The surface that this nanobody covered on its target, a bacterial acetyltransferase of the GNAT family, was formed by a helix, the loop following it, and the nearby N-terminal end of the chain. All structures and binding effects described here were computed, and none was tested by experiment.

Target sequence: MHTSSQRGAYRISTDPQQLDLAAVHAYLAQSYWSPGVARERVERAAANSLCFGLFHGAQQVGFARVVTDKTTFAYLADVYILEAYRGQGLSKWLMQTILAHPDLQGLRRFMLATRDAHSLYAQFGFTALANPGRLMEMHRPAA

Starting nanobody: EVQLVESGGGLVQAGGSLRLSCVASGISIDNHALAWYRQPPGNERDWVATIFFDVILQADSVKGRFTVSRDNAKNTLYLQMNSLEPEDTATYYCWDQQSQIWGQGTLVTVSS

Folding the sequences together gives this model.
Amino acid sequence: MHTSSQRGAYRISTDPQQLDLAAVHAYLAQSYWSPGVARERVERAAANSLCFGLFHGAQQVGFARVVTDKTTFAYLADVYILEAYRGQGLSKWLMQTILAHPDLQGLRRFMLATRDAHSLYAQFGFTALANPGRLMEMHRPAA
Amino acid sequence: EVQLVESGGGLVQAGGSLRLSCVASGISIDNHALAWYRQPPGNERDWVATIFFDVILQADSVKGRFTVSRDNAKNTLYLQMNSLEPEDTATYYCWDQQSQIWGQGTLVTVSS
Repeated sequence: MHTSSQRGAYRISTDPQQLDLAAVHAYLAQSYWSPGVARERVERAAANSLCFGLFHGAQQVGFARVVTDKTTFAYLADVYILEAYRGQGLSKWLMQTILAHPDLQGLRRFMLATRDAHSLYAQFGFTALANPGRLMEMHRPAA
Repeated sequence: EVQLVESGGGLVQAGGSLRLSCVASGISIDNHALAWYRQPPGNERDWVATIFFDVILQADSVKGRFTVSRDNAKNTLYLQMNSLEPEDTATYYCWDQQSQIWGQGTLVTVSS
């Protein structure tokens, strides 16, 4: 289901038709976690995820993508706020909005990976894995 | 022990208003995501609204008619329901995300 939240001149929406995927692609292609990512991969990932667009007027200034079955599991990916808009509590508000979303309630597990934002996510109850040895991956490098 | 107790349900004519309350104990509601759900007779439970800090989310079907709010000092969640329609007839439940505890529900019946 689509939700919208507002704080002053800012709003957060999950309506896919409001996403500026060109802006999302431009940011992600320059990010440390997905450098050079193809536009088509960004679009396909967004189409198969619950996405949160953060807007200032008509401009998209933030994003988050949640990979989820809406019942048991979620993975938070591709979180960003444009640099010019940082320092105003927008990341915290984005996280509050994500965690309030009806399709993300009652999940057994909500995961993320972060290089340097541990203190942000810890405010919401995310912790390091209690048993990291129970998780396995098949890793395919981007190149 | 976490408990949520709803009240304020009843019989009301279409176009009327009701205010539901959900009193919480065993938690402080000021940092919990709290929600209202409703279950129409013979149907699945539907999400109505959620409040978490200053974030309020509402289902499209109740937007502009229902308002969720809370009073942290009374540890109470509210649902103000205006312009009620027969389709709003349901048992209304309060839910706390962190504890995953449901209230017992309060019945709202909207007559034509």

Residues were numbered sequentially along each chain, without an antibody numbering scheme. At the outset, the nanobody's CDR2 residues Thr50, Phe52, Phe53, Val55 and Leu57 lay against the target helix, between Gln96 and Ala100. Its framework Trp47 covered target Met1, Thr3 and Pro102, while Trp95 and Gln97 of CDR3 met target Gln105. Each mutant was made from, and compared with, the best design so far, called the template.

The first mutant, Val55Ile/Leu57Gly, altered CDR2, where Val55 rested on target Gln96 and Thr97 and Leu57 on target Ala100. It was a far poorer predicted binder, and no reliable binding mode emerged. Glycine removed a hydrophobic side chain while isoleucine added bulk beside the helix, and either could have been responsible.

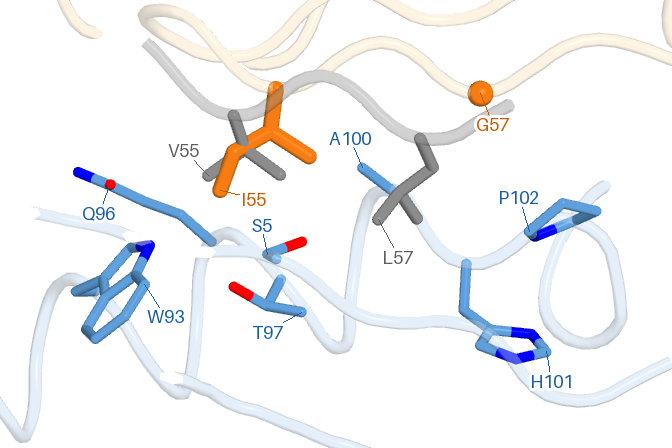
Val55Ile/Leu57Gly is shown near target Gln96, Thr97 and Ala100, with old side chains in gray, new ones in orange and target residues in blue. Throughout, dashed lines are the polar contacts of just the one model drawn; the text follows the consensus of the predictions, so the two can differ.

In Phe52Trp/Phe53Leu, two aromatic residues of CDR2 were replaced. Phe52 had lain across target Gln96, Leu99 and Ala100, and Phe53 against Gln96. The predicted effect was negative. Trp52 no longer reached Ala100 and Leu53 only grazed Gln96. Despite gains elsewhere, including a bond from the Ile56 backbone to target Ser5, the original rings probably fitted the helix more closely.

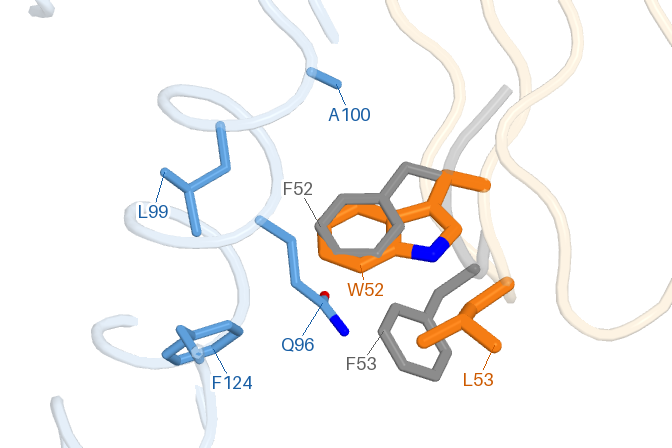
Phe52Trp/Phe53Leu is shown with target Gln96, Leu99 and Ala100.

Asp54Glu/Val55Ala lengthened an acidic side chain that had scarcely reached target Arg7 and shortened its neighbor on target Gln96 and Thr97. The modelled interface improved, and this mutant became the template. Glu54 formed a salt bridge with Arg7, and its backbone hydrogen-bonded to Gln96, while Ala55 kept the valine's contacts. The Ile56 backbone bonded to target Ser5, and Leu57 extended onto target Thr97 and His101. The extra methylene plausibly brought the carboxylate within range as the smaller alanine let the loop settle, although their contributions could not be separated.

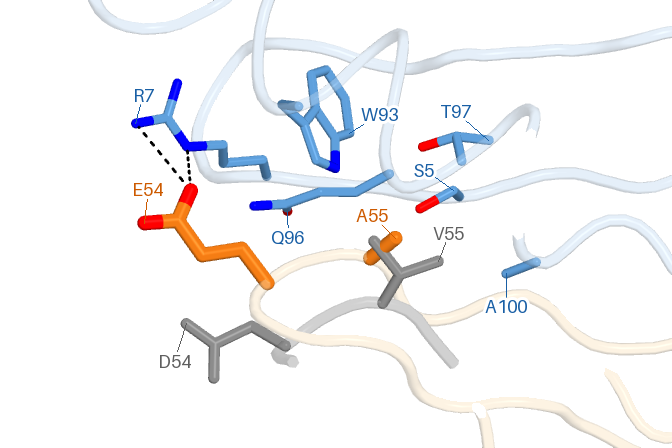
Asp54Glu/Val55Ala is shown with target Arg7, Gln96 and Thr97.

Ala55Tyr/Gln97Leu combined substitutions in CDR2 and CDR3. Ala55 sat on target Gln96 and Thr97, and the binder's Gln97 hydrogen-bonded to target Gln105 and the backbone of Leu99. The pair was predicted to be strongly deleterious, leaving the nanobody without a dependable placement. Tyrosine may have been too large for the space at the helix, and leucine could not replace the hydrogen bonds of an amide.

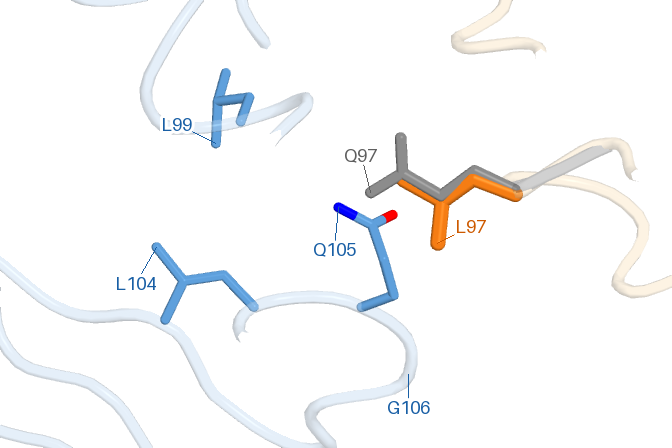
Gln97Leu is shown in a superposition with target Leu99, Leu104 and Gln105.

Phe52Tyr/Ile56Leu added a hydroxyl to the ring covering target Gln96, Leu99 and Ala100, and changed a residue whose backbone bonded to target Ser5. The predicted effect was neutral, and the template was retained. Tyr52 still lay on Gln96 and Ala100, though not on Leu99, and Leu56 preserved the Ser5 bond, as was reasonable for an interaction made by the main chain.

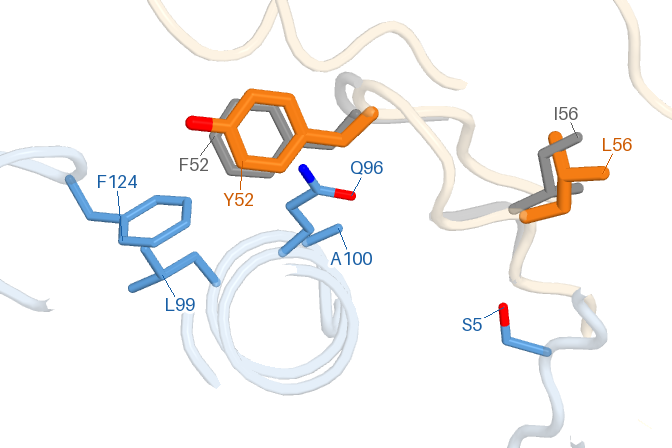
Phe52Tyr/Ile56Leu is shown with target Ser5, Gln96, Leu99 and Ala100.

Ala55Val/Gln100Lys restored the original valine over target Gln96 and Thr97 and replaced a CDR3 glutamine that just brushed target Gly106. This time the modelled interface deteriorated. Lys100 remained peripheral and Val55 touched the same residues as alanine, but the backbone bonds from Glu54 to target Gln96 and from Ile56 to target Ser5 disappeared, as did the contact of Leu57 with Thr97. These losses clustered around position 55, suggesting that valine had displaced the loop.

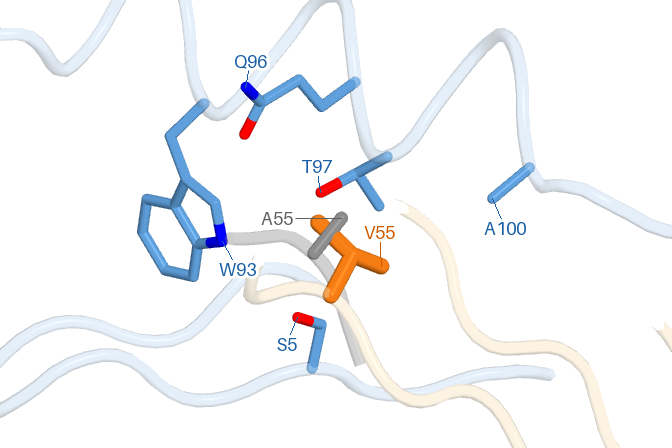
Ala55Val is shown with target Ser5, Gln96 and Thr97.

The next mutant was Ala33Leu/Ile56Leu. Ala33, in CDR1, had no persistent contact with the target, and Ile56 bonded to target Ser5 through its backbone. The result was a better predicted binder, which was adopted as the template. Leu33 reached target Ala100, Leu56 kept the Ser5 bond, and framework Asp60 met target His2, although Leu57 left target His101 and Gln97 lost its packing against target Gln105. Because Ile56Leu had already appeared in a neutral mutant, the added nonpolar contact at position 33 was the likelier source of the gain.

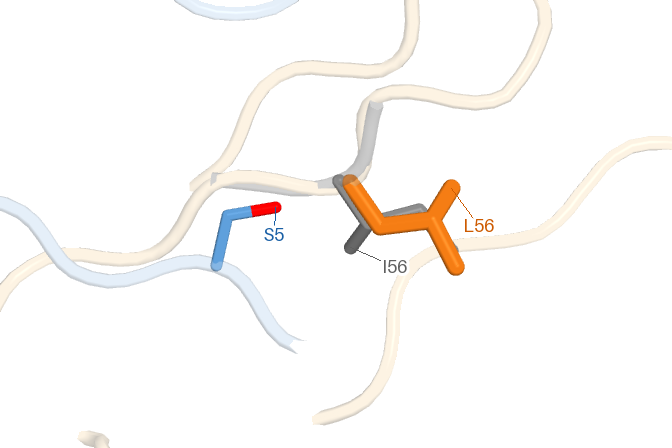
Ile56Leu is shown beside target Ser5.

Glu54Trp/Ala59Asp exchanged the glutamate paired with target Arg7 for a large aromatic residue, and placed an acid where alanine had skimmed target His2. Predicted binding was essentially unchanged, so neither substitution was kept. Trp54 spread over target Arg7, Lys92, Trp93 and Gln96 and retained the backbone bond to Gln96. Asp59 made little contact, but Asp60 gained hydrogen bonds to target His2 and Ser4. These additions may have compensated for the missing salt bridge.

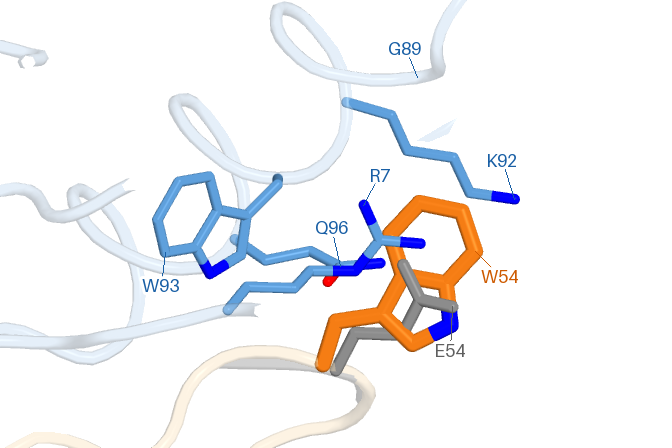
Glu54Trp is shown with target Arg7, Lys92, Trp93 and Gln96.

In Leu57Asn/Gln97Leu, a leucine lying on target Ser5, Thr97 and Ala100 became polar, and a glutamine hydrogen-bonded to target Gln105 became nonpolar. The predicted effect was strongly negative. The nanobody adopted a different orientation, with Asn57 bonding to the backbone of target Ala122 and Phe126, and Leu97 resting on target Gln96 and Leu99. Reversing the character of both side chains had presumably removed support for the original arrangement.

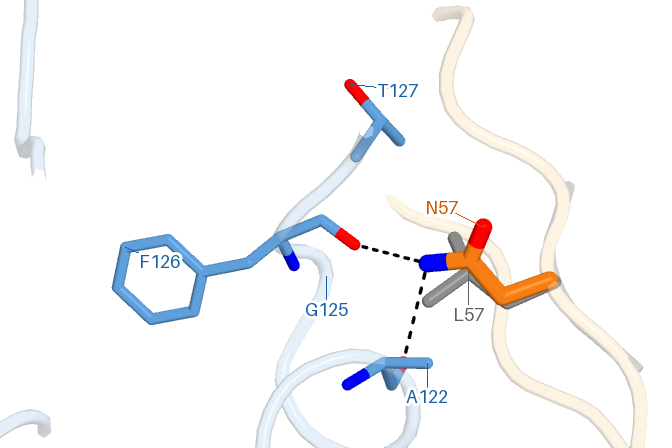
Leu57Asn is shown in a superposition with target Ala122, Gly125 and Phe126.

Glu54Asp/Leu57Tyr shortened the partner of target Arg7 and enlarged the residue on target Ser5, Thr97 and Ala100. Predicted binding fell sharply, and the complex could not be modelled with confidence. Aspartate had barely reached Arg7 in the starting design, yet that design had a defined binding mode, so a poor fit of the tyrosine was probably also involved.

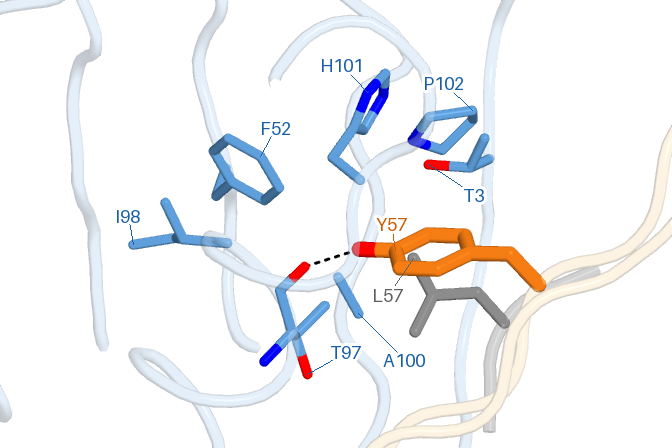
Glu54Asp/Leu57Tyr is represented by Leu57Tyr, with target Thr3, Thr97, Ala100 and His101.

Ala55Leu/Leu57Gln changed both CDR2 residues that touched target Thr97; Ala55 also met Gln96, and Leu57 met Ser5 and Ala100. The substitutions were predicted to be highly deleterious, and no convincing complex was obtained. Crowding at position 55 and a polar amide in place of the leucine were both plausible causes.

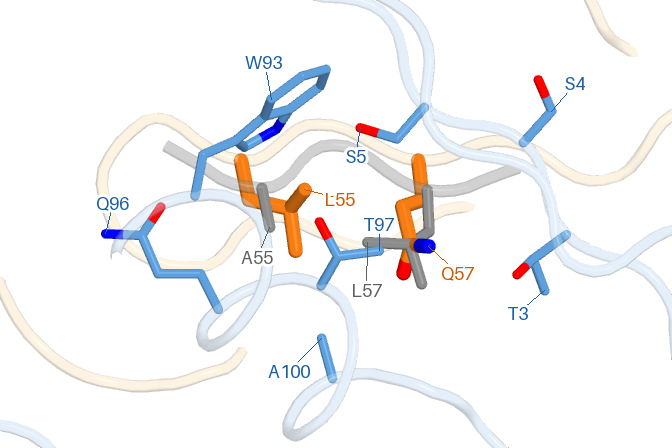
Ala55Leu/Leu57Gln is shown with target Ser5, Gln96, Thr97 and Ala100.

Leu33Arg/Leu57Met replaced the leucines that shared target Ala100, the latter also touching Ser5 and Thr97. The modelled interface deteriorated markedly. Arg33 shifted to target Leu99 and bonded to its backbone, while Met57 lay on target Thr3, Thr97, Ala100 and His101. Hydrogen bonds from Gln58 to target Ser4 and from Gln97 to target Gln105 were lost, along with the contact between Asp60 and target His2. The longer side chains may have found their partners at the expense of the surrounding fit.

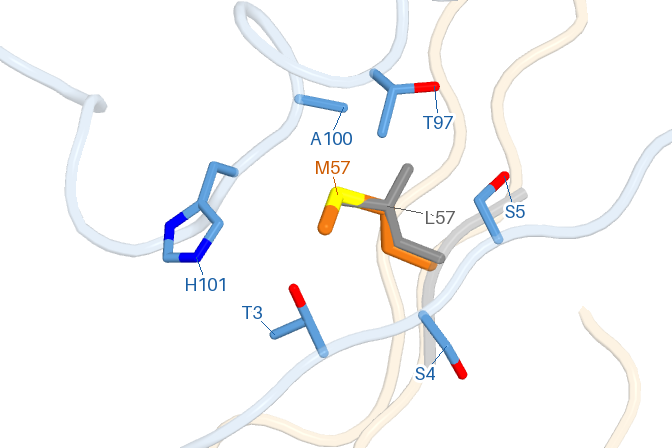
Leu57Met is shown with target Thr3, Thr97, Ala100 and His101.

Ala55Val/Trp95Phe paired valine at the contact with target Gln96 and Thr97 with a smaller ring in CDR3, where Trp95 now had no stable target contact. This was a much poorer predicted binder. As with the previous return to valine, the backbone bonds to target Gln96 and Ser5 vanished, again pointing to a displaced loop, and Phe52 also left target Leu99. Phe95 made no lasting contact, so the contacts did not explain why the decline was larger this time.

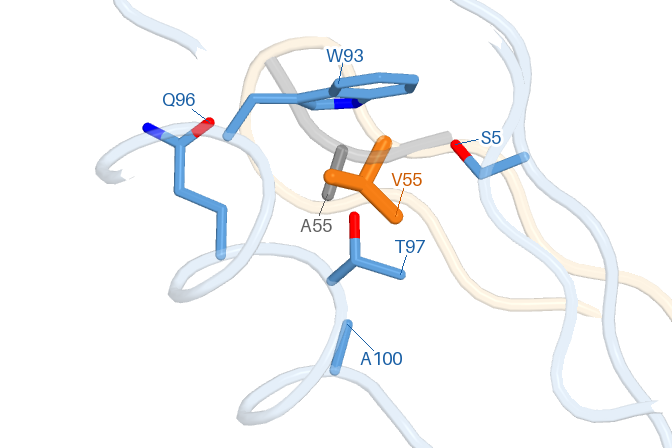
Ala55Val is shown with target Ser5, Trp93, Gln96 and Thr97.

Leu33Ser/Leu56Thr introduced small polar residues at the contact with target Ala100 and at the position whose backbone bonded to target Ser5. The predicted effect was negative. Thr56 maintained that bond, but Ser33 hardly reached Ala100, and Gln97 packed against target Gln105 without hydrogen-bonding to it. Reduced coverage of the end of the helix was a likely reason.

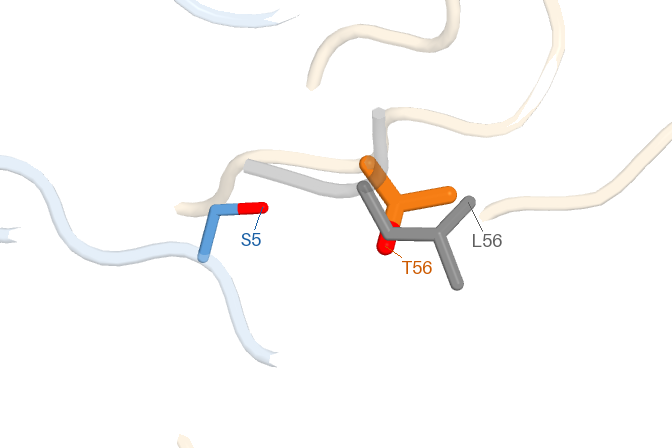
Leu56Thr is shown beside target Ser5.

Leu33Trp/Leu56Ala varied the same positions, enlarging the side chain on target Ala100 and trimming the one near target Ser5. The pair was predicted to be neutral and was not carried forward. Trp33 covered target Ala100, Pro102 and Gln105 and bonded to the Ala100 backbone. Ala56 kept the Ser5 bond, and Gln58 and Asp60 gained bonds to target Ser4 and His2. The site evidently had room for a large ring, but the contacts did not explain the absence of a net gain.

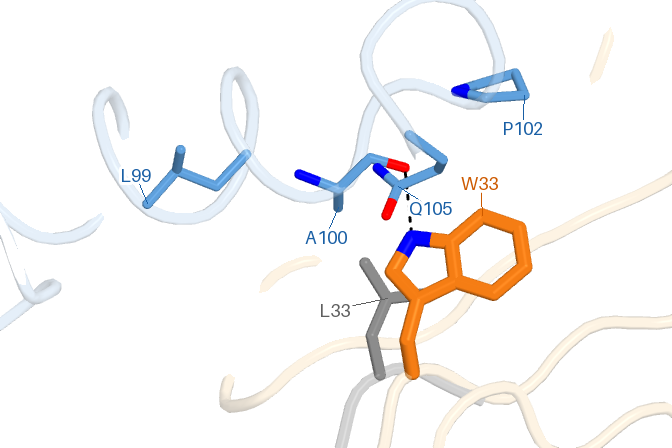
Leu33Trp is shown with target Ala100, Pro102 and Gln105.

Leu33Val/Glu54Thr shortened both the side chain on target Ala100 and the one paired with target Arg7. The mutant was a poorer predicted binder. Val33 only skimmed the helix, and Thr54 hydrogen-bonded to target Gln96 but could form no salt bridge. The backbone pairing of Gln58 with target Ser4 and the bond from Gln97 to target Gln105 were also lost. Both new residues were probably too short to replace the earlier interactions.

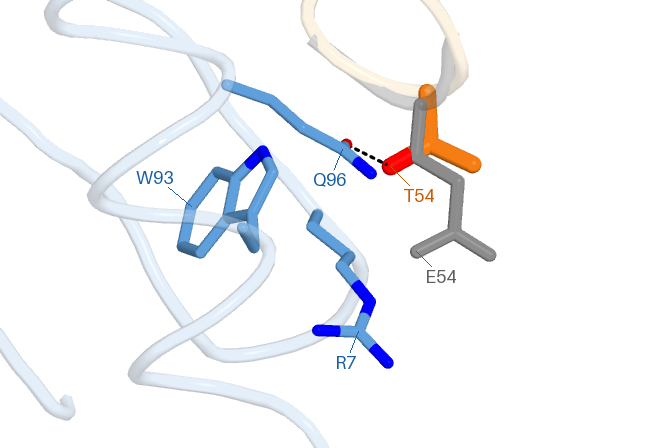
Glu54Thr is shown with target Arg7, Trp93 and Gln96.

The best design overall was therefore Ala33Leu/Asp54Glu/Val55Ala/Ile56Leu. It was a better predicted binder than the starting nanobody, with an interface modelled at moderate confidence.

Final nanobody: EVQLVESGGGLVQAGGSLRLSCVASGISIDNHLLAWYRQPPGNERDWVATIFFEALLQADSVKGRFTVSRDNAKNTLYLQMNSLEPEDTATYYCWDQQSQIWGQGTLVTVSS

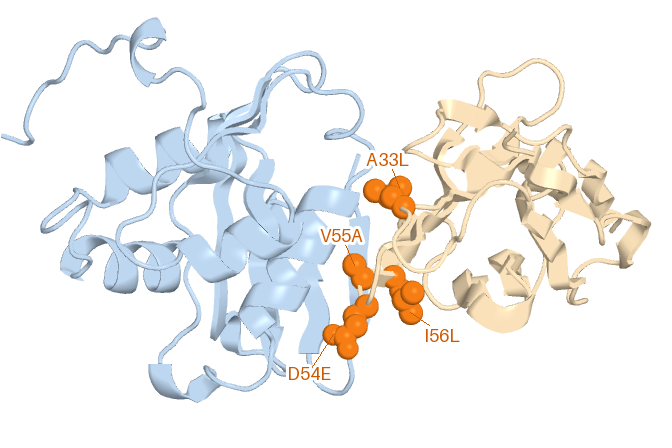
The final complex is shown with the target in pale blue, the nanobody in pale orange and the side chains that differ from the start as orange spheres.

Although substitutions were always tested in pairs, the predictions consistently favored close packing on the target helix from Gln96 to Ala100. On the binder, this meant phenylalanine or tyrosine at 52 beside Phe53, a small alanine at 55, and leucine at 57, where every mutant carrying a replacement fared far worse. Position 33 suited a hydrophobic side chain long enough to reach Ala100, such as leucine or tryptophan.

Around this core, the predictions favored glutamate at 54 to pair with target Arg7, with tryptophan a possible alternative, and glutamine at 97 to bond with target Gln105. The target's N-terminal segment was held by the unvaried Trp47 and by the backbones of residues 56 and 58, so the side chain at 56 appeared to matter little. The models argued against added bulk at 55, replacement of Leu57, short or charged residues at 33, and leucine in place of Gln97.